Researcher: The target is the bacterial toxin MazF, with this sequence: MKKLTVTYKQFDVVVVPFPFTDSSATKKRPALIISDATTFNRSIKKSVMAMITTVSHSPWALDVPITDLSSAGLKAKSIIRMKLFTLDDALVIKKIGKLATSDRDKIQKSLQQLFNL

The starting minibinder is: HLSPEERERKRKALRKMLLKQLKKAAKYDDQEARRYEAIKREPGRPLEVLIGVGEAVRDKLKKLAKKYPELKEAYRELKAFLKREFGQ

The two are predicted to dock like this:
């Protein structure tokens, strides 16, 4: 019997099975992997993620605009929101990109501010 | 707007349907095998997550059924279930 494991890495942009309660019936949405693969994701087979959503929503404190959409695999203006959740890596639908280095500093700062660290 | 009782009934029914079809698909595809184990392991997943997984599994079953005719009925059954119960 095959033992099948998939692990995502910090700053991967993935599509997850998540309700989109806005104006759409779509049950898939992008998310940013924020937990570390070596110290967390690989061992428990889950990742901590931040929601990615379009800029048409009412803003939250600490929203981070994504400037390099192409590297992230995104087609529409999007932000990373401090709406955090944990999901099994096995339930991720697919990886669509990776957050460009130029976008990482602000998300790291927002996470530090969120937790006052 | 579903009542809490209706939501729970639909959640349980969807989970049961997913496990049924995932168990069949897992014999032919590693991703579906991983999905099967993840869904089986945690009985209390929210309805909204299960709907999203169900759509992904339906789309994968459509592709798999082209290669493995044994999965055609699994695809049709899940597709009909999602449309009937959730308009998907």
């Amino acid at each position: 019997m095959k033992k099948l494991t998939v692990t995502y890495k910090q700053f991967d942009v993935v599509v997850v099975p998540f309700p989109f309660t806005d104006s759409s019936a779509t049950k898939k949405r992008p998310a940013l992997i924020i937990s570390d693969a070596t110290t967390f994701n690989r061992s428990i087979k889950k990742s901590v993620m931040a929601m990615i959503t379009t800029v048409s929503h009412s803003p939250w404190a600490l929203d981070v605009p994504i400037t390099d959409l192409s590297s992230a695999g995104l087609k529409a203006k999007s932000i990373i929101r401090m709406k955090l959740f944990t999901l099994d890596d096995a339930l991720v639908i697919k990886k669509i990109g990776k957050l460009a280095t130029s976008d990482r500093d602000k998300i790291q700062k927002s996470l530090q501010q969120l937790f006052n660290l | 707007h579903l009542s809490p009782e209706e939501r729970e009934r639909k959640r349980k029914a969807l989970r049961k349907m997913l496990l049924k079809q995932l168990k069949k698909a897992a014999k032919y595809d590693d991703q579906e095998a991983r999905r099967y184990e993840a869904i089986k392991r945690e009985p209390g997943r929210p309805l909204e997550v299960l709907i999203g997984v169900g759509e992904a599994v339906r789309d994968k079953l459509k592709k798999l059924a082209k290669k493995y005719p044994e999965l055609k009925e699994a695809y049709r059954e899940l597709k009909a279930f999602l449309k009937r119960e959730f308009g998907q």

Modeller: All structures and binding outcomes here are computed predictions, so experiments might show something different.

Researcher: In the first trial, what does the binder swap E42→R do to affinity?

Modeller: It reduces predicted affinity. The binder's loop residue E42 forms a salt bridge with target K46, though it also lies near the negative D88. Arginine would put a positive charge beside that lysine, which may explain the loss, but the variant has no reliable modelled pose.

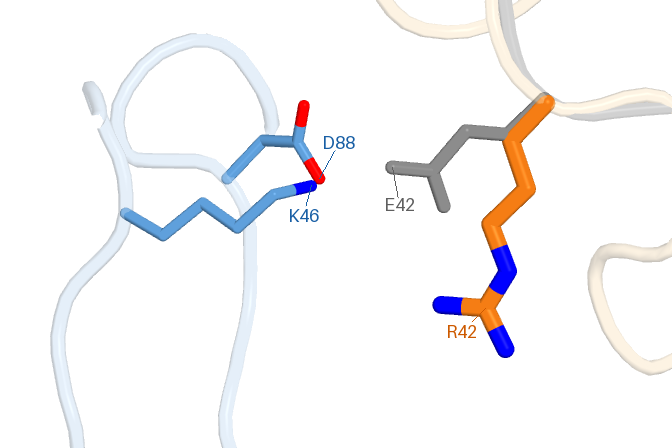
E42→R is overlaid on the earlier pose near target K46 and D88, with the old side chain gray, the new one orange and target residues blue. Only one of the repeated predictions is pictured each time, with dashes for its possible hydrogen bonds; the text goes by what most predictions agree on, which may be fewer bonds.

Researcher: Should R45→F be considered a downgrade from the starting design?

Modeller: Yes, a predicted downgrade. In the same binder loop, R45 pairs with target D88 and rests against L91, near the like-charged K46. Phenylalanine keeps only the L91 contact. Binder R41 takes over the salt bridge, apparently without making up the difference, and binder I39 loses touch with L91.

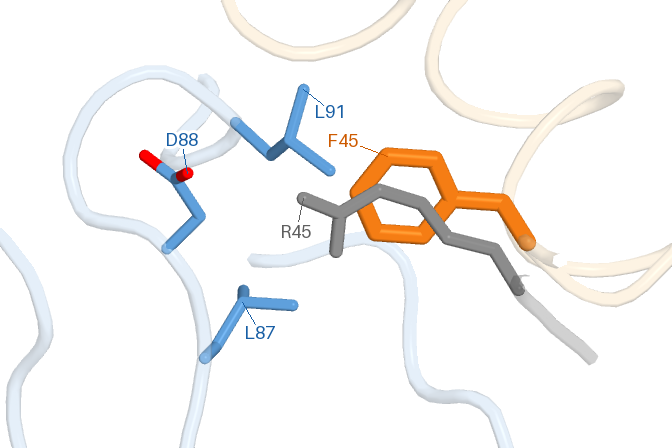
R45→F is shown with target L87, D88 and L91.

Researcher: Does R45→Y/E55→V strengthen binding?

Modeller: No, predicted binding stays about the same, so neither swap is kept. Tyrosine lies against target L91, and binder R41 again picks up target D88. In helix 3, valine gives up the contact E55 had with target K27. The effects of the two swaps cannot be separated here.

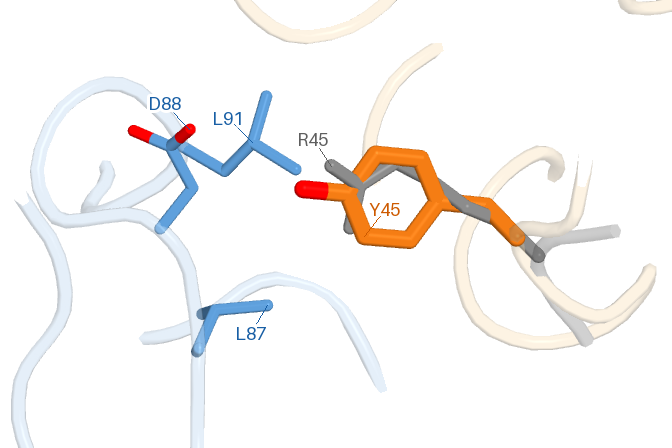
R45→Y is shown with target L87, D88 and L91.

Researcher: Tell me whether R35→M leaves binding better or worse.

Modeller: Better, in the prediction, and this becomes the best design so far. R35 in helix 2 sits against target L91, while methionine reaches both L91 and I93. Binder Q31 also gains a hydrogen bond to the backbone of target V92. A flexible, uncharged side chain probably suits this hydrophobic patch better.

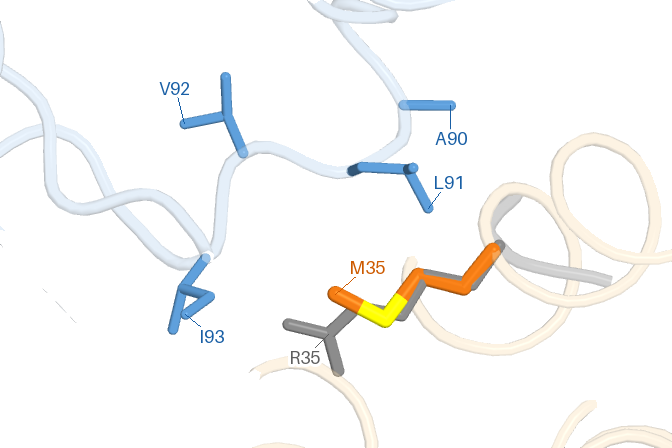
R35→M is shown with target A90, L91, V92 and I93.

Researcher: Quick check on M35→L/I51→D: gain, loss or wash?

Modeller: A large predicted loss. M35 was against target L91 and I93, and I51 in helix 3 against target K27. The variant cannot be placed with confidence. Branched leucine might fit poorly, or aspartate might remove useful nonpolar contact, but neither can be singled out.

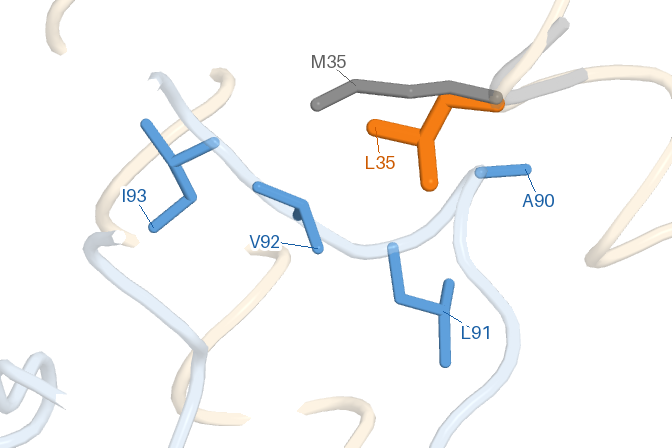
M35→L is shown with target A90, L91, V92 and I93.

Researcher: Is A33→Y expected to enhance or reduce affinity?

Modeller: It is expected to do neither, so alanine stays. A33 in helix 2 just grazes target L4, whereas tyrosine lies against both K2 and L4. Extra contact with this end of the target seems to add little.

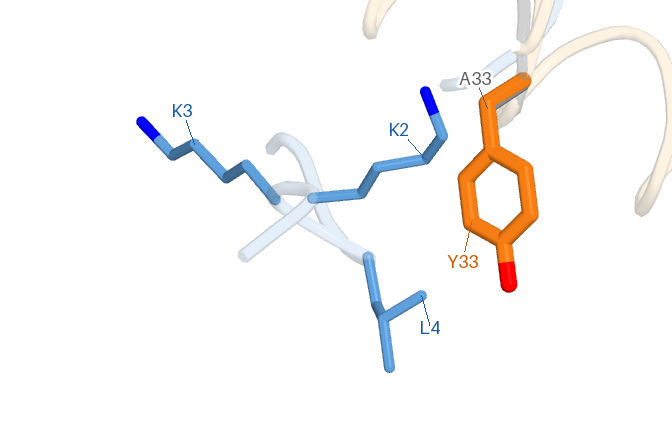
A33→Y is shown with target K2, K3 and L4.

Researcher: What does R34→Q/P46→I do to affinity?

Modeller: It sharply reduces predicted affinity. R34 in helix 2 lies along target L4, T5 and V6. Glutamine touches target L4 and A90 and hydrogen-bonds to the L4 backbone, but leaves T5 and V6. Binder position 46 has no stable target contact either way, though removing proline could alter its loop. Either swap could contribute.

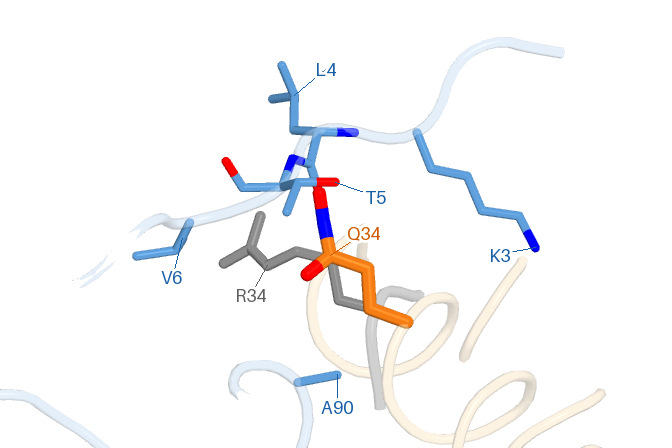
R34→Q is shown with target L4, T5, V6 and A90.

Researcher: Is R34→E alone a downgrade from the best design so far?

Modeller: Yes, a large predicted downgrade. Glutamate only brushes target L4, T5 and A90, losing arginine's close contact along L4 to V6. A shorter side chain ending in a negative charge seems poorly suited to covering this largely nonpolar stretch.

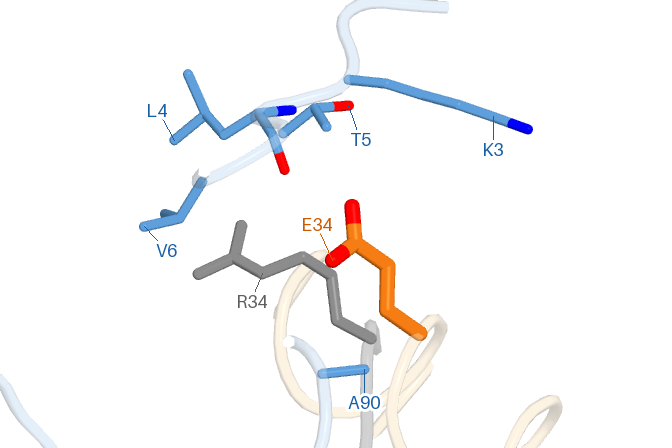
R34→E is shown with target L4, T5, V6 and A90.

Researcher: Does V53→I strengthen binding?

Modeller: No, modelled binding gets much weaker. V53 in helix 3 rests on target P17. Isoleucine keeps that contact and adds target L91, while binder R34 gains target A90. However, binder I39 loses L91 and binder V49 loses target P19, suggesting that even one extra carbon disturbs the neighbouring fit.

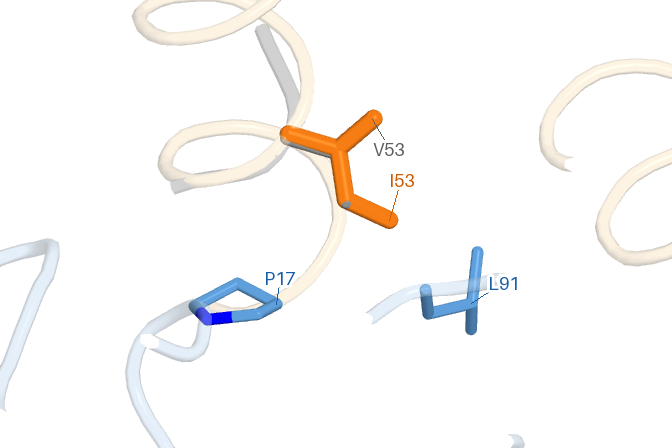
V53→I is shown with target P17 and L91.

Researcher: Tell me whether V49→L binds better or worse than the best design so far.

Modeller: Better, as predicted binding goes, and it is carried forward with M35. V49 in helix 3 contacts target P17 and P19; leucine contacts P17, F18 and L87. Its longer reach into this hydrophobic patch probably outweighs two losses: binder Q31's hydrogen bond to target V92 and binder R45's contact with target L91.

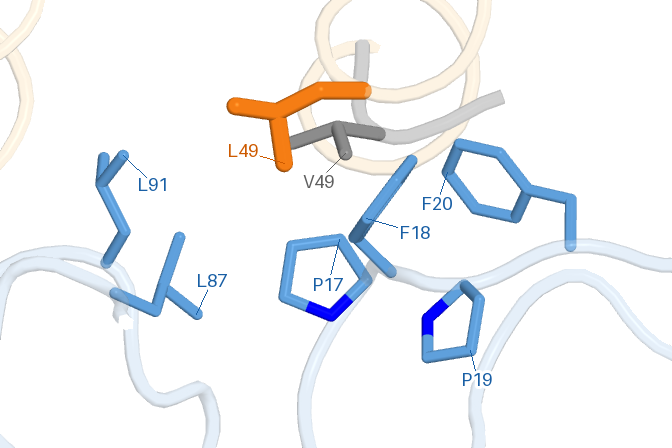
V49→L is shown with target P17, F18, P19 and L87.

Researcher: Is D30→F/G52→Y a gain, a loss or a wash?

Modeller: A large computed loss. D30 in helix 2 has no lasting target contact at this stage, and G52 in helix 3 only skims target P17 and K27. A ring in place of glycine might crowd that surface, but with two swaps and no trustworthy pose, the cause remains open.

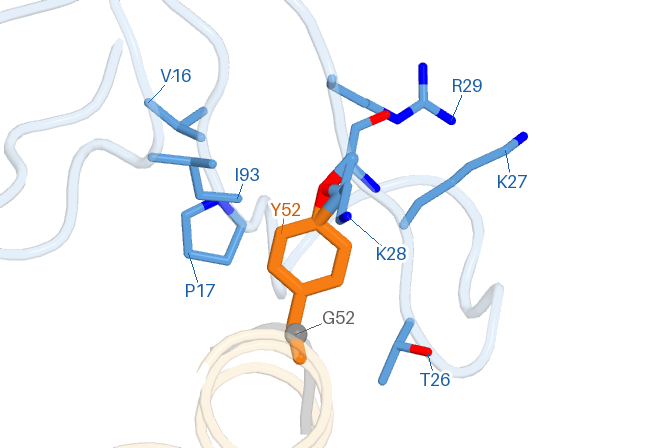
G52→Y is shown with target P17, T26, K27 and K28.

Researcher: Is L49→Q expected to be affinity-enhancing or affinity-reducing?

Modeller: It is expected to be reducing. Leucine sits firmly against target P17, F18 and L87, while glutamine makes only glancing contact there. Binder Q31 regains its hydrogen bond to target V92, but that apparently cannot offset putting a polar amide at a hydrophobic patch.

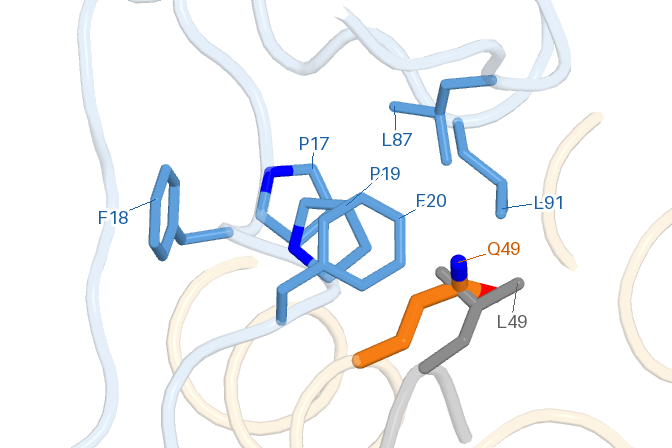
L49→Q is shown with target P17, F18, P19, L87 and L91.

Researcher: What does V53→W do to affinity?

Modeller: It greatly reduces predicted affinity. Valine sat against target P17, and the tryptophan variant has no dependable pose. Together with the isoleucine trial, this suggests there is little room for anything larger than valine.

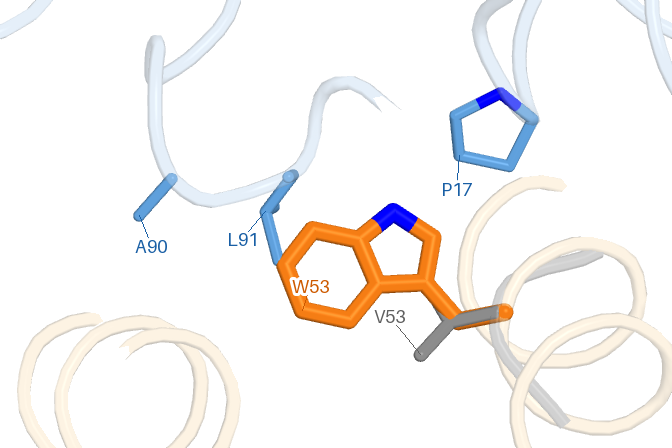
V53→W is overlaid on the earlier pose near target P17, A90 and L91.

Researcher: Should E32→M/E55→V count as a downgrade?

Modeller: No, it is a predicted upgrade, and both swaps join the best design so far. Position 32 in helix 2 makes no consistent target contact before or after. V55 touches target K27, as E55 did, and binder Q88 now touches that lysine too. These contacts do not clearly explain the gain or show which swap provides it.

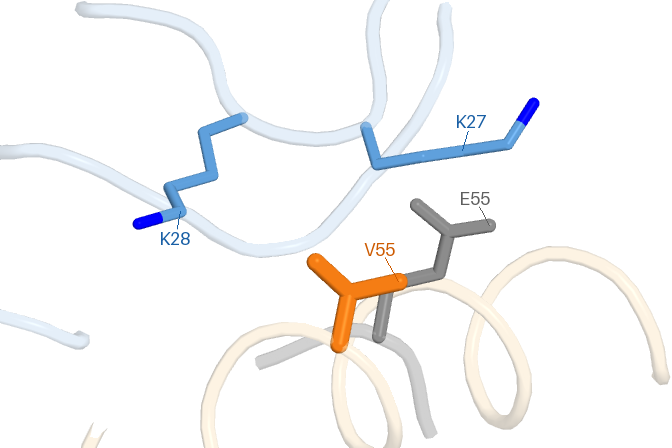
E55→V is shown with target K27 and K28.

Researcher: Does M35→R/L49→M strengthen binding?

Modeller: No, predicted binding gets much weaker. Position 35 still touches target L91, but M49 keeps only target L87, losing P17 and F18. Binder A38 gains target D88, and binder Q88 leaves target K27. Both swaps replace residues that helped earlier, so both may contribute.

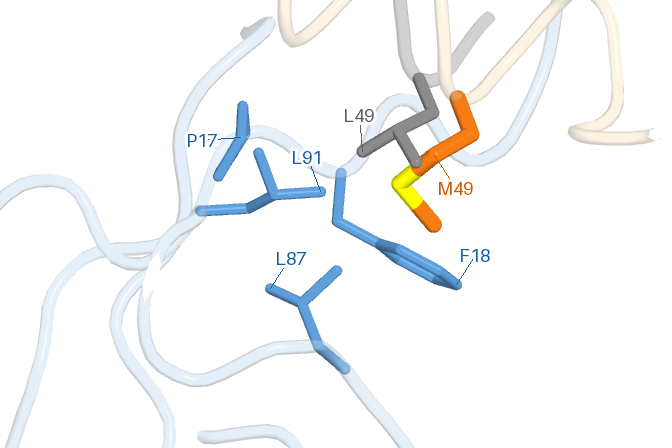
L49→M is shown with target P17, F18, L87 and L91.

Researcher: Does E42→Q/G52→Y leave binding better or worse?

Modeller: Worse, according to the prediction. Glutamine loses the salt bridge to target K46 and hardly reaches it. Tyrosine spreads over target P17, F18, P19 and K27, while binder I51 loses K27. Either the missing charge pair or the rearranged packing could be responsible.

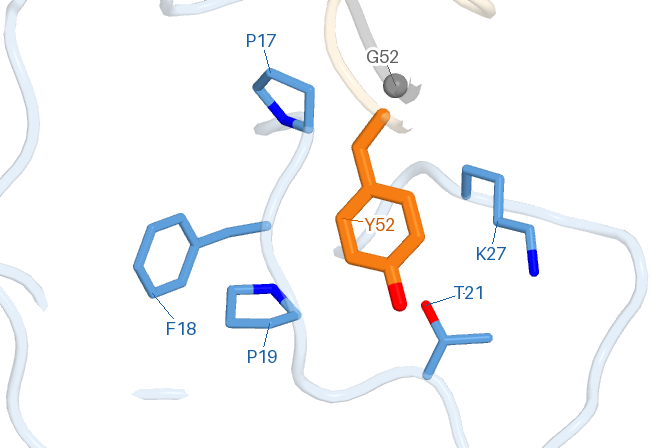
G52→Y is shown with target P17, F18, P19 and K27.

Researcher: Quick check on R34→L: gain, loss or wash?

Modeller: A predicted wash, so R34 stays. Leucine loses arginine's hydrogen bond to the backbone of target K3, but still covers L4, T5 and V6 and adds A90. Binder D30 also meets target L4. Covering this stretch therefore seems to matter more than carrying a positive charge.

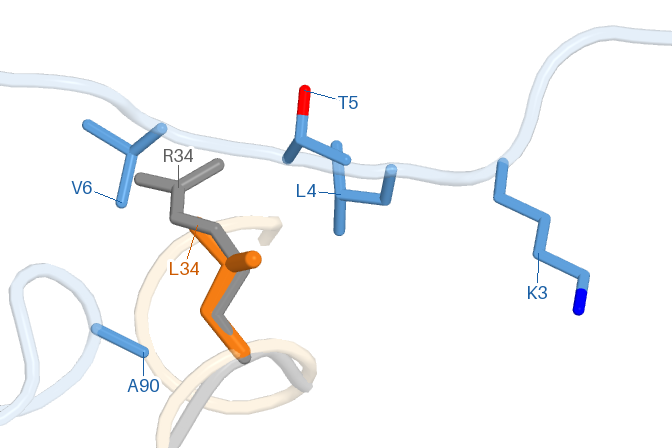
R34→L is shown with target K3, L4, T5, V6 and A90.

Researcher: Is A38→K expected to enhance or reduce affinity?

Modeller: It is expected to reduce it greatly. A38 in helix 2 sets its methyl group against target L91. A long, charged lysine probably does not fit there, although the variant's pose is too uncertain to confirm that.

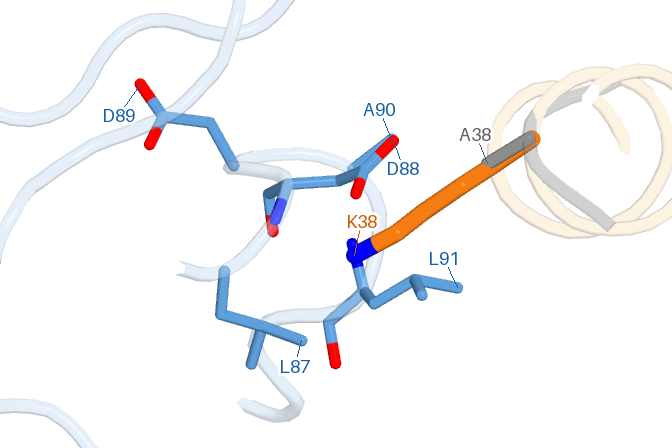
A38→K is overlaid on the earlier pose near target L87, D88 and L91.

Researcher: What does G52→V do to affinity?

Modeller: It reduces computed affinity by a large margin. Glycine lightly touches target P17 and K27, while valine presses against P17, T26, K27 and K28. Binder I51 and V55 both lose K27, and binder L49 trades target L87 for P19. Glycine probably lets helix 3 sit close enough for these neighbours to engage.

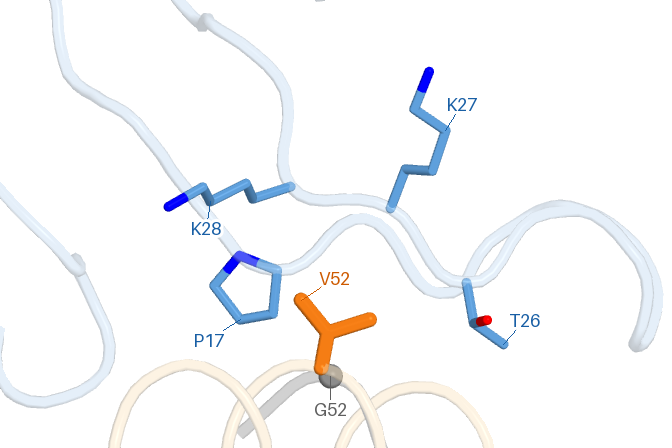
G52→V is shown with target P17, T26, K27 and K28.

Researcher: Which design is best overall?

Modeller: The one carrying E32→M/R35→M/V49→L/E55→V. It is predicted to bind far better than the start, and its interface is modelled with confidence. Its sequence is: HLSPEERERKRKALRKMLLKQLKKAAKYDDQMARMYEAIKREPGRPLELLIGVGVAVRDKLKKLAKKYPELKEAYRELKAFLKREFGQ

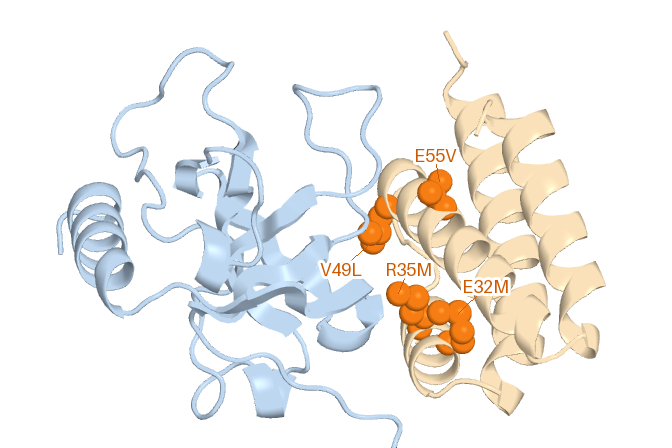
The final complex shows the target in pale blue and the binder in pale orange, with side chains that differ from the start as orange spheres.

Researcher: What does this target want from a binder?

Modeller: The predictions favor well-fitted nonpolar side chains at two patches: methionine at binder position 35 against target L91, and leucine at 49 against target P17, F18 and L87. Binder position 34 should cover target L4 to V6, as arginine and leucine do. Binder M32 and V55 are favored as a pair.

Around these, the best model retains salt bridges from binder E42, R45 and D59 to target K46, D88 and K28, respectively, and hydrogen bonds from binder Q31 to the backbone of target V92 and I93. No swap tests Q31 or D59.

The predictions also favor keeping binder A38, G52 and V53 small. They disfavor extra bulk at those positions, even when it adds contacts, along with glutamate at 34, glutamine at 49 and charge reversal at 42.